# Nanobody design against an IraD/Gp25-like domain-containing protein

Target sequence: MAFIRINQIKDADGSIEPDELELANDIIEAMMITRKGSIPGSRGYGLTQIFIDMPGPDAINMITVELAEAMDEYIPSLELQDIKGTQDEEGVLELDIYLGRR

Starting nanobody: QVQLVESGGGLVQAGGSLRLSCAVSGRTPMLQAVGWFRQAPGKEREFVAGITLIDDSTYVADSAKGRFTISRDNAKNSVYLQMDSLKPEDTALYYCAAGFTPRVSALKKPSRYTYWGQGTQVTVSS

A model of the two together, with the target as the first chain:
């Protein structure tokens, strides 16, 4: 079972208003919480478990598509530009999320 | 598309009770918070009570604590504000709001709410 943690959410081009970035944070956290409720028994402070039998790169691709869809629906003034993932020695996939103005 | 419709306002005598409803249509599983705010003429909008939708954790403003209770009905996609022991100073236009924050501590901040209703008037006479 893979563990995923959001390390940071960055304003890639410096054009995002503070309230917009705060809302994007809320939406990303809401997405991760919604998926956490789909995995019986999983819990993590600040962490989200995704229901997967896939390697880290495949997990990142799935998250990228789903997050882009959520942002298009709930905060369409912003777009997902990139997600970068690194795996720590405990197997936790840490994500850096890069946002820009659409 | 999310829409919020408040109901249940009206005229009530001091010491009386009202139950406000917020009907949430077009709800998405991504919504995590519903809050009630109020605004009296000439005053700034103030937080009254909020609830997180994942675990029903609630936060009630000090001015309403012990008198108002927020709750929800999952089957009807509705959030309620039970207002007891009403005082003339509770007179205001009451707004329902919805947002994405799952954090109880953020429920009091209007900037964390994306969708707002039109409001329902509560008038408390002495």

The site is mostly helical. It combines acidic target residues (D19, E22, D26, E29) with a largely nonpolar surface (L23, I27, A30, M31, I33, Y74), and the nanobody meets it mainly through CDR1 and CDR3. Residues are numbered sequentially along each chain, not by an antibody scheme.

All structures and outcomes here are computed, not measured. Each variant is compared with the parent sequence, the best design up to that point.

## 1. T101→Y and Y115→F

The modelled interaction gets weaker with T101→Y and Y115→F. In the parent, these CDR3 residues only graze target D26 and Y74, respectively, and the variant has no reliable pose. A ring may be too bulky at 101, but the paired replacements cannot be judged separately.

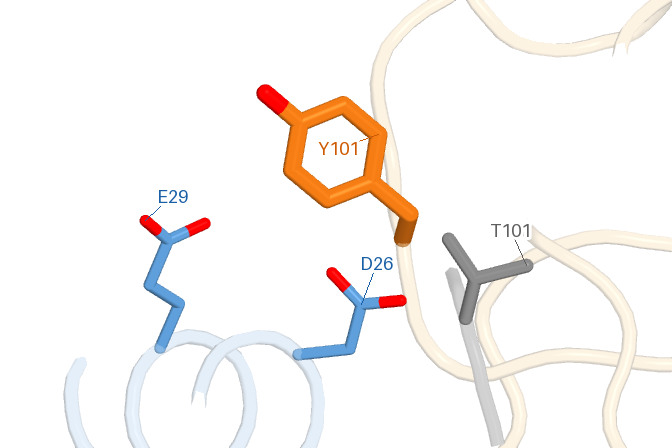
T101→Y near target D26 and E29, with the old side chain gray, the new one orange and target residues blue. Each close-up shows one of several predicted models, with close polar atoms joined by dashes; the text follows the consensus of the predictions, so the two can differ.

## 2. F100→L and R112→F

Combining F100→L and R112→F in CDR3 weakens the modelled interaction. Binder F100 lies against target L23, D26, I27 and Y74, while R112 forms salt bridges with target E22 and D26. The variant, which cannot be placed with confidence, gives up both a broad ring and a positive charge. Either loss could be responsible.

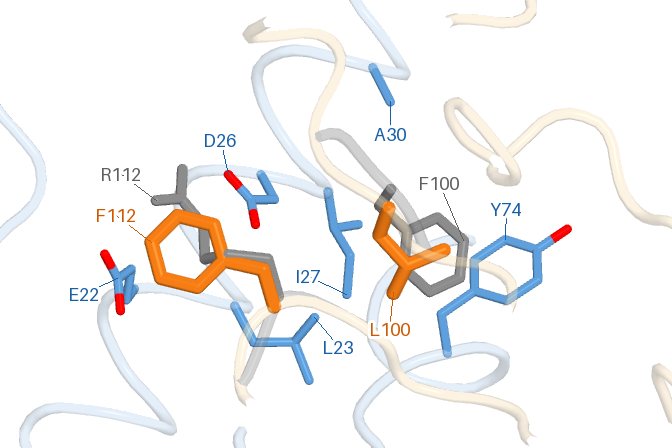
F100→L and R112→F overlaid on the parent's pose, with target E22, L23, D26, I27 and Y74.

## 3. P102→V

With P102→V, the modelled interaction gets much stronger. This CDR3 proline rests on target E29 and I33. Valine keeps the I33 contact, and neighbouring binder T101 gains a hydrogen bond to target D26. Removing proline's backbone constraint may let the loop settle better while keeping a nonpolar group on I33. V102 is carried forward.

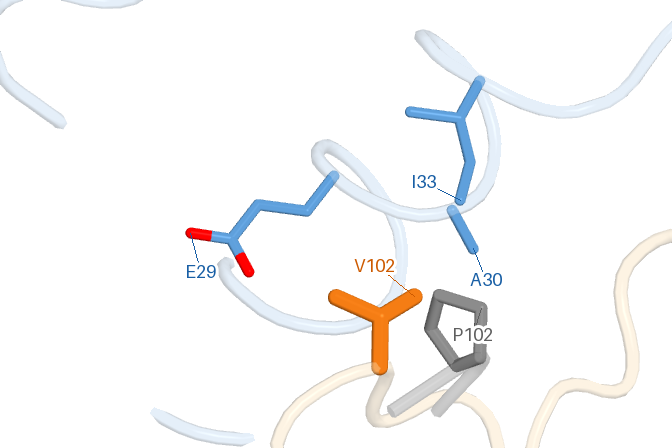
P102→V beside target E29, A30 and I33.

## 4. M30→Q

M30→Q makes the modelled interaction much weaker. In the parent, this CDR1 methionine covers target I27, A30, M31 and Y74. Glutamine retains the M31 contact and hydrogen-bonds to Y74, but leaves I27 and A30. Its polar amide probably suits this greasy patch poorly, despite the new bond.

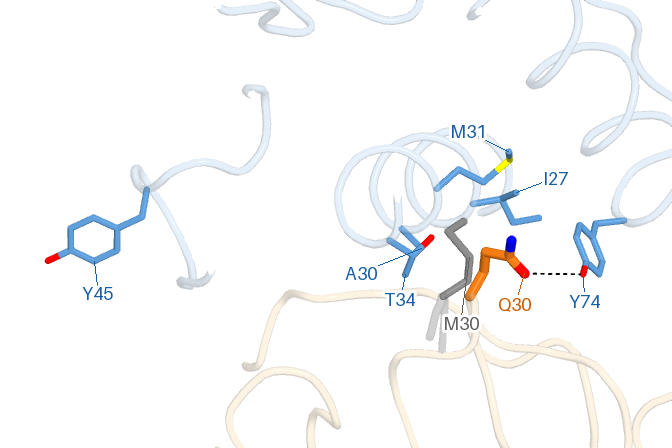
M30→Q among target I27, A30, M31 and Y74.

## 5. R112→Y and T114→A

The modelled interaction is far weaker after R112→Y and T114→A. Binder T114, in CDR3, only brushes target L23, whereas R112 pairs with target E22 and D26. No dependable pose emerges. Losing the charge is the likelier cause, although this pair does not isolate it.

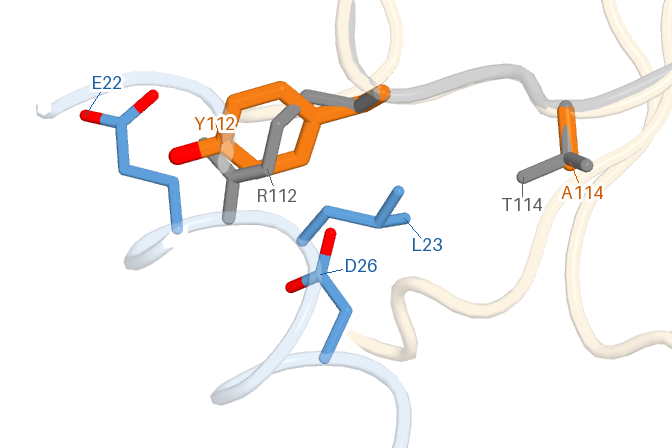
R112→Y and T114→A overlaid on the parent's pose, near target E22, L23 and D26.

## 6. M30→Y

M30→Y leaves the modelled interaction about the same, and the parent keeps methionine. Tyrosine lies against target M31 and Y74 but, like glutamine, gives up I27 and A30. Those lost contacts alone therefore cannot explain the glutamine result. A sizeable nonpolar surface, from either a chain or a ring, seems to be what counts.

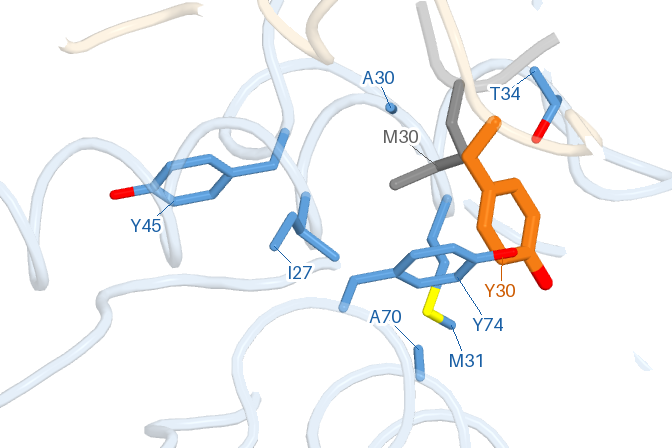
M30→Y among target I27, A30, M31 and Y74.

## 7. A33→S and K108→P

Together, A33→S in CDR1 and K108→P in CDR3 make the modelled interaction much stronger. Neither position touches the target consistently, before or after. Elsewhere, binder I54 in CDR2 gains contact with target R43, and binder T28 stops packing against target Y74 while keeping its hydrogen bond.

These shifts do not clearly explain the gain. An indirect effect on loop shape is plausible, but neither replacement can be credited alone. Both enter the parent sequence.

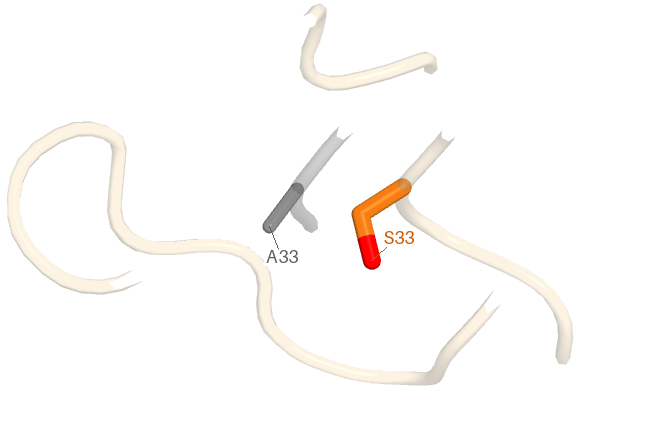
A33→S, with no target residue close enough to be drawn.

## 8. Y115→I

Y115→I gives a weaker modelled interaction. Tyrosine just reaches target Y74, and isoleucine makes no lasting contact. Binder M30 and T114 gain contacts with target A70 and L23, respectively. However, the hydrogen bonds from binder T28 to target Y74 and from binder T101 to target D26 disappear, as does the parent's contact between V102 and target E29. The tyrosine may help position the loops.

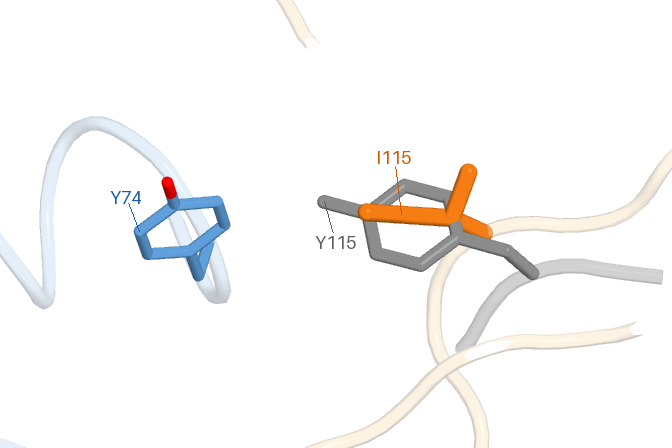
Y115→I near target Y74.

## 9. R112→H

On its own, R112→H weakens the modelled interaction sharply. Arginine bridges target E22 and D26, while the histidine variant has no trustworthy pose. Histidine is shorter and mostly uncharged at neutral pH, so it probably cannot serve both carboxylates.

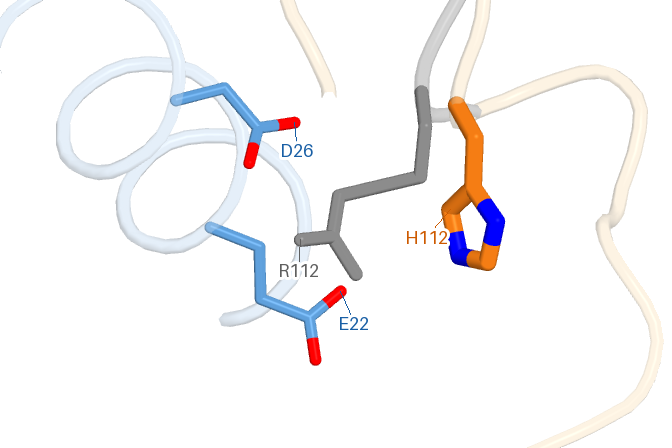
R112→H overlaid on the parent's pose, with target E22 and D26.

## 10. R112→W

The modelled interaction also gets much weaker with R112→W, and the pose is again uncertain. Tryptophan offers ample surface but no charge for target E22 and D26. Together with the histidine result, this suggests that bulk cannot substitute for arginine's salt bridges.

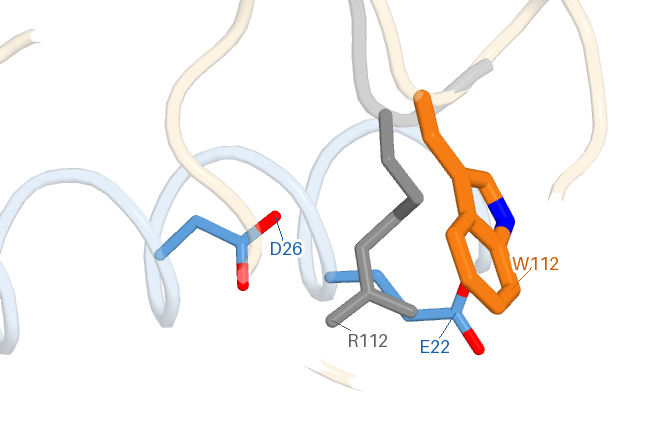
R112→W overlaid on the parent's pose, with target E22 and D26.

## 11. T28→G and S111→D

Pairing T28→G with S111→D produces a far weaker modelled interaction. In the parent, CDR1's T28 hydrogen-bonds to target Y74, and CDR3's S111 rests against target D19. The variant cannot be positioned reliably. Aspartate may be repelled by D19 and nearby E22, and glycine may loosen CDR1, but their shares are unknown.

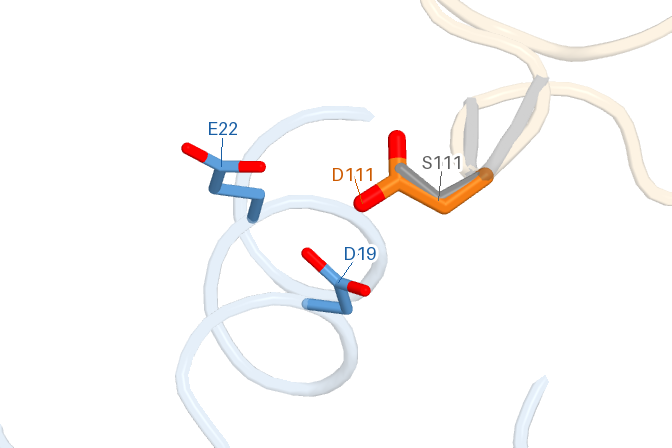
S111→D overlaid on the parent's pose, near target D19 and E22.

## 12. T28→V

After T28→V, the modelled interaction is essentially unchanged, so threonine stays. Valine has a similar shape and trades the hydrogen bond to target Y74 for packing against the same residue. That bond appears dispensable when a small branched side chain fills the space.

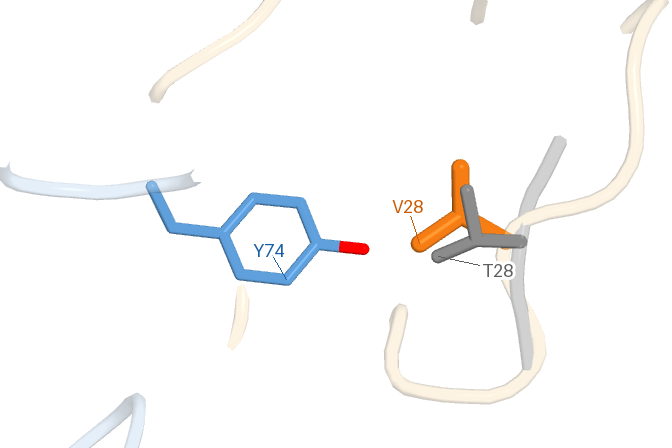
T28→V beside target Y74.

## 13. R103→Y

R103→Y greatly weakens the modelled interaction. This CDR3 arginine forms a salt bridge with target E29, which neutral tyrosine cannot reproduce, and the variant lacks a convincing pose. A second charge pair thus appears to anchor the loop.

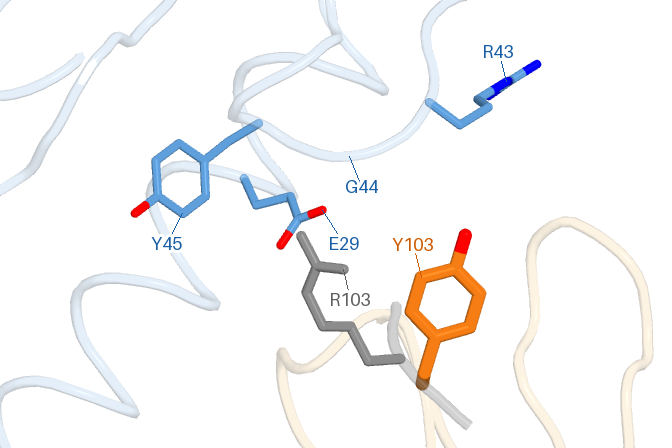
R103→Y overlaid on the parent's pose, near target E29, R43 and Y45.

## 14. T101→S and Y115→K

With T101→S and Y115→K, the modelled interaction gets weaker. Threonine packs against target D26 and hydrogen-bonds to it, whereas serine hardly reaches it. Lysine makes fuller contact with target Y74 than tyrosine does.

Binder M30 shifts from target Y74 toward A70, and T114 gains contact with target L23, while binder I54 and V102 lose target R43 and E29, respectively. Threonine's methyl group may orient its hydroxyl, but either replacement could drive this rearrangement.

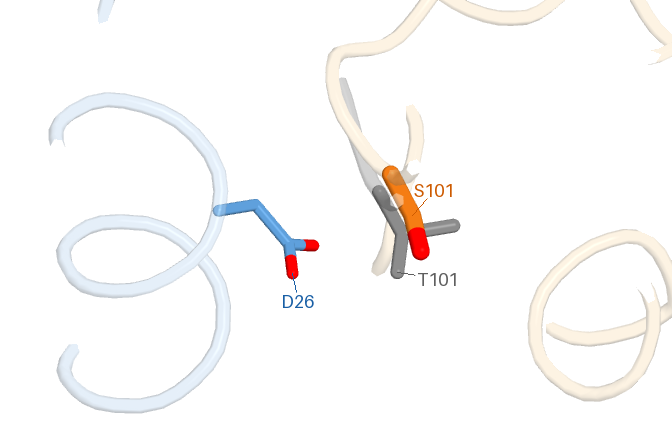
T101→S beside target D26.

## 15. F100→H

A much weaker modelled interaction follows F100→H. Phenylalanine in the parent lies against target D26, I27 and Y74, and the histidine variant has no well-defined pose. Its smaller, more polar ring probably matches I27 and Y74 less well.

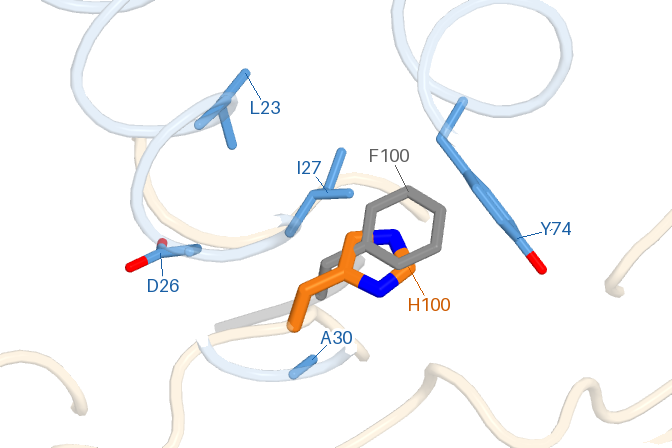
F100→H overlaid on the parent's pose, with target L23, D26, I27 and Y74.

## 16. T114→I and Y115→F

T114→I with Y115→F leaves the modelled interaction weaker. Both positions go from glancing contact to packing, isoleucine against target L23 and phenylalanine against target Y74. These added contacts do not explain the decline, and neither replacement is tested alone.

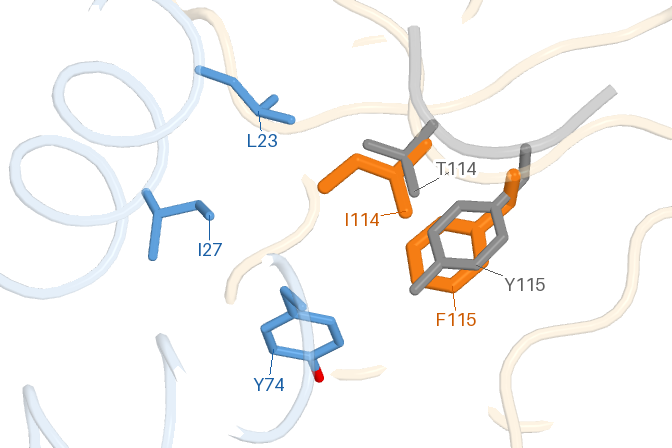
T114→I and Y115→F near target L23, I27 and Y74.

## The resulting design

The best design is variant 7, carrying A33→S, P102→V and K108→P. Its modelled interaction is much stronger than that of the starting nanobody, and its interface is predicted with confidence.

Final sequence: QVQLVESGGGLVQAGGSLRLSCAVSGRTPMLQSVGWFRQAPGKEREFVAGITLIDDSTYVADSAKGRFTISRDNAKNSVYLQMDSLKPEDTALYYCAAGFTVRVSALPKPSRYTYWGQGTQVTVSS

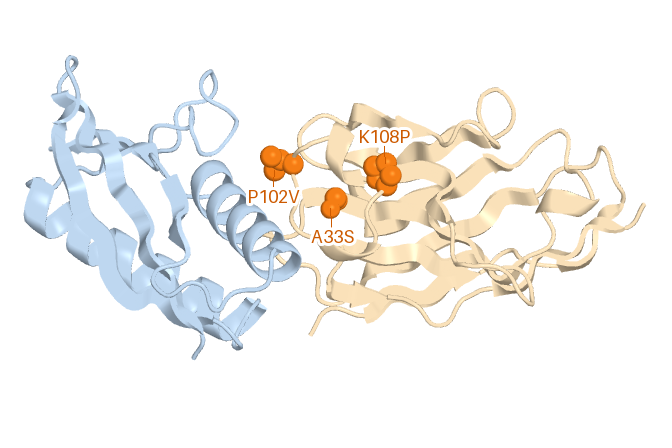
The final complex, with the target pale blue, the binder pale orange and side chains that differ from the start as orange spheres.

## What this target wants

The predictions favor positive charge opposite the acidic residues, with binder R112 bridging target E22 and D26, and binder R103 paired with target E29. Beside these, they favor a hydrophobic ring at binder 100 against target I27 and Y74, and methionine or tyrosine at binder 30 against target M31 and Y74.

In CDR3, valine is preferred over proline at 102, next to a T101 that hydrogen-bonds to target D26. Binder 28 accepts threonine or valine. S33 and P108 are favored as a pair despite making no steady target contact.

The predictions argue against replacing either arginine with a ring, or placing glutamine at binder 30 or histidine at binder 100. An acid at binder 111 is suspect, though untested alone. Y115 is best retained, since every variant that changes it has a weaker modelled interaction, even when it adds contacts.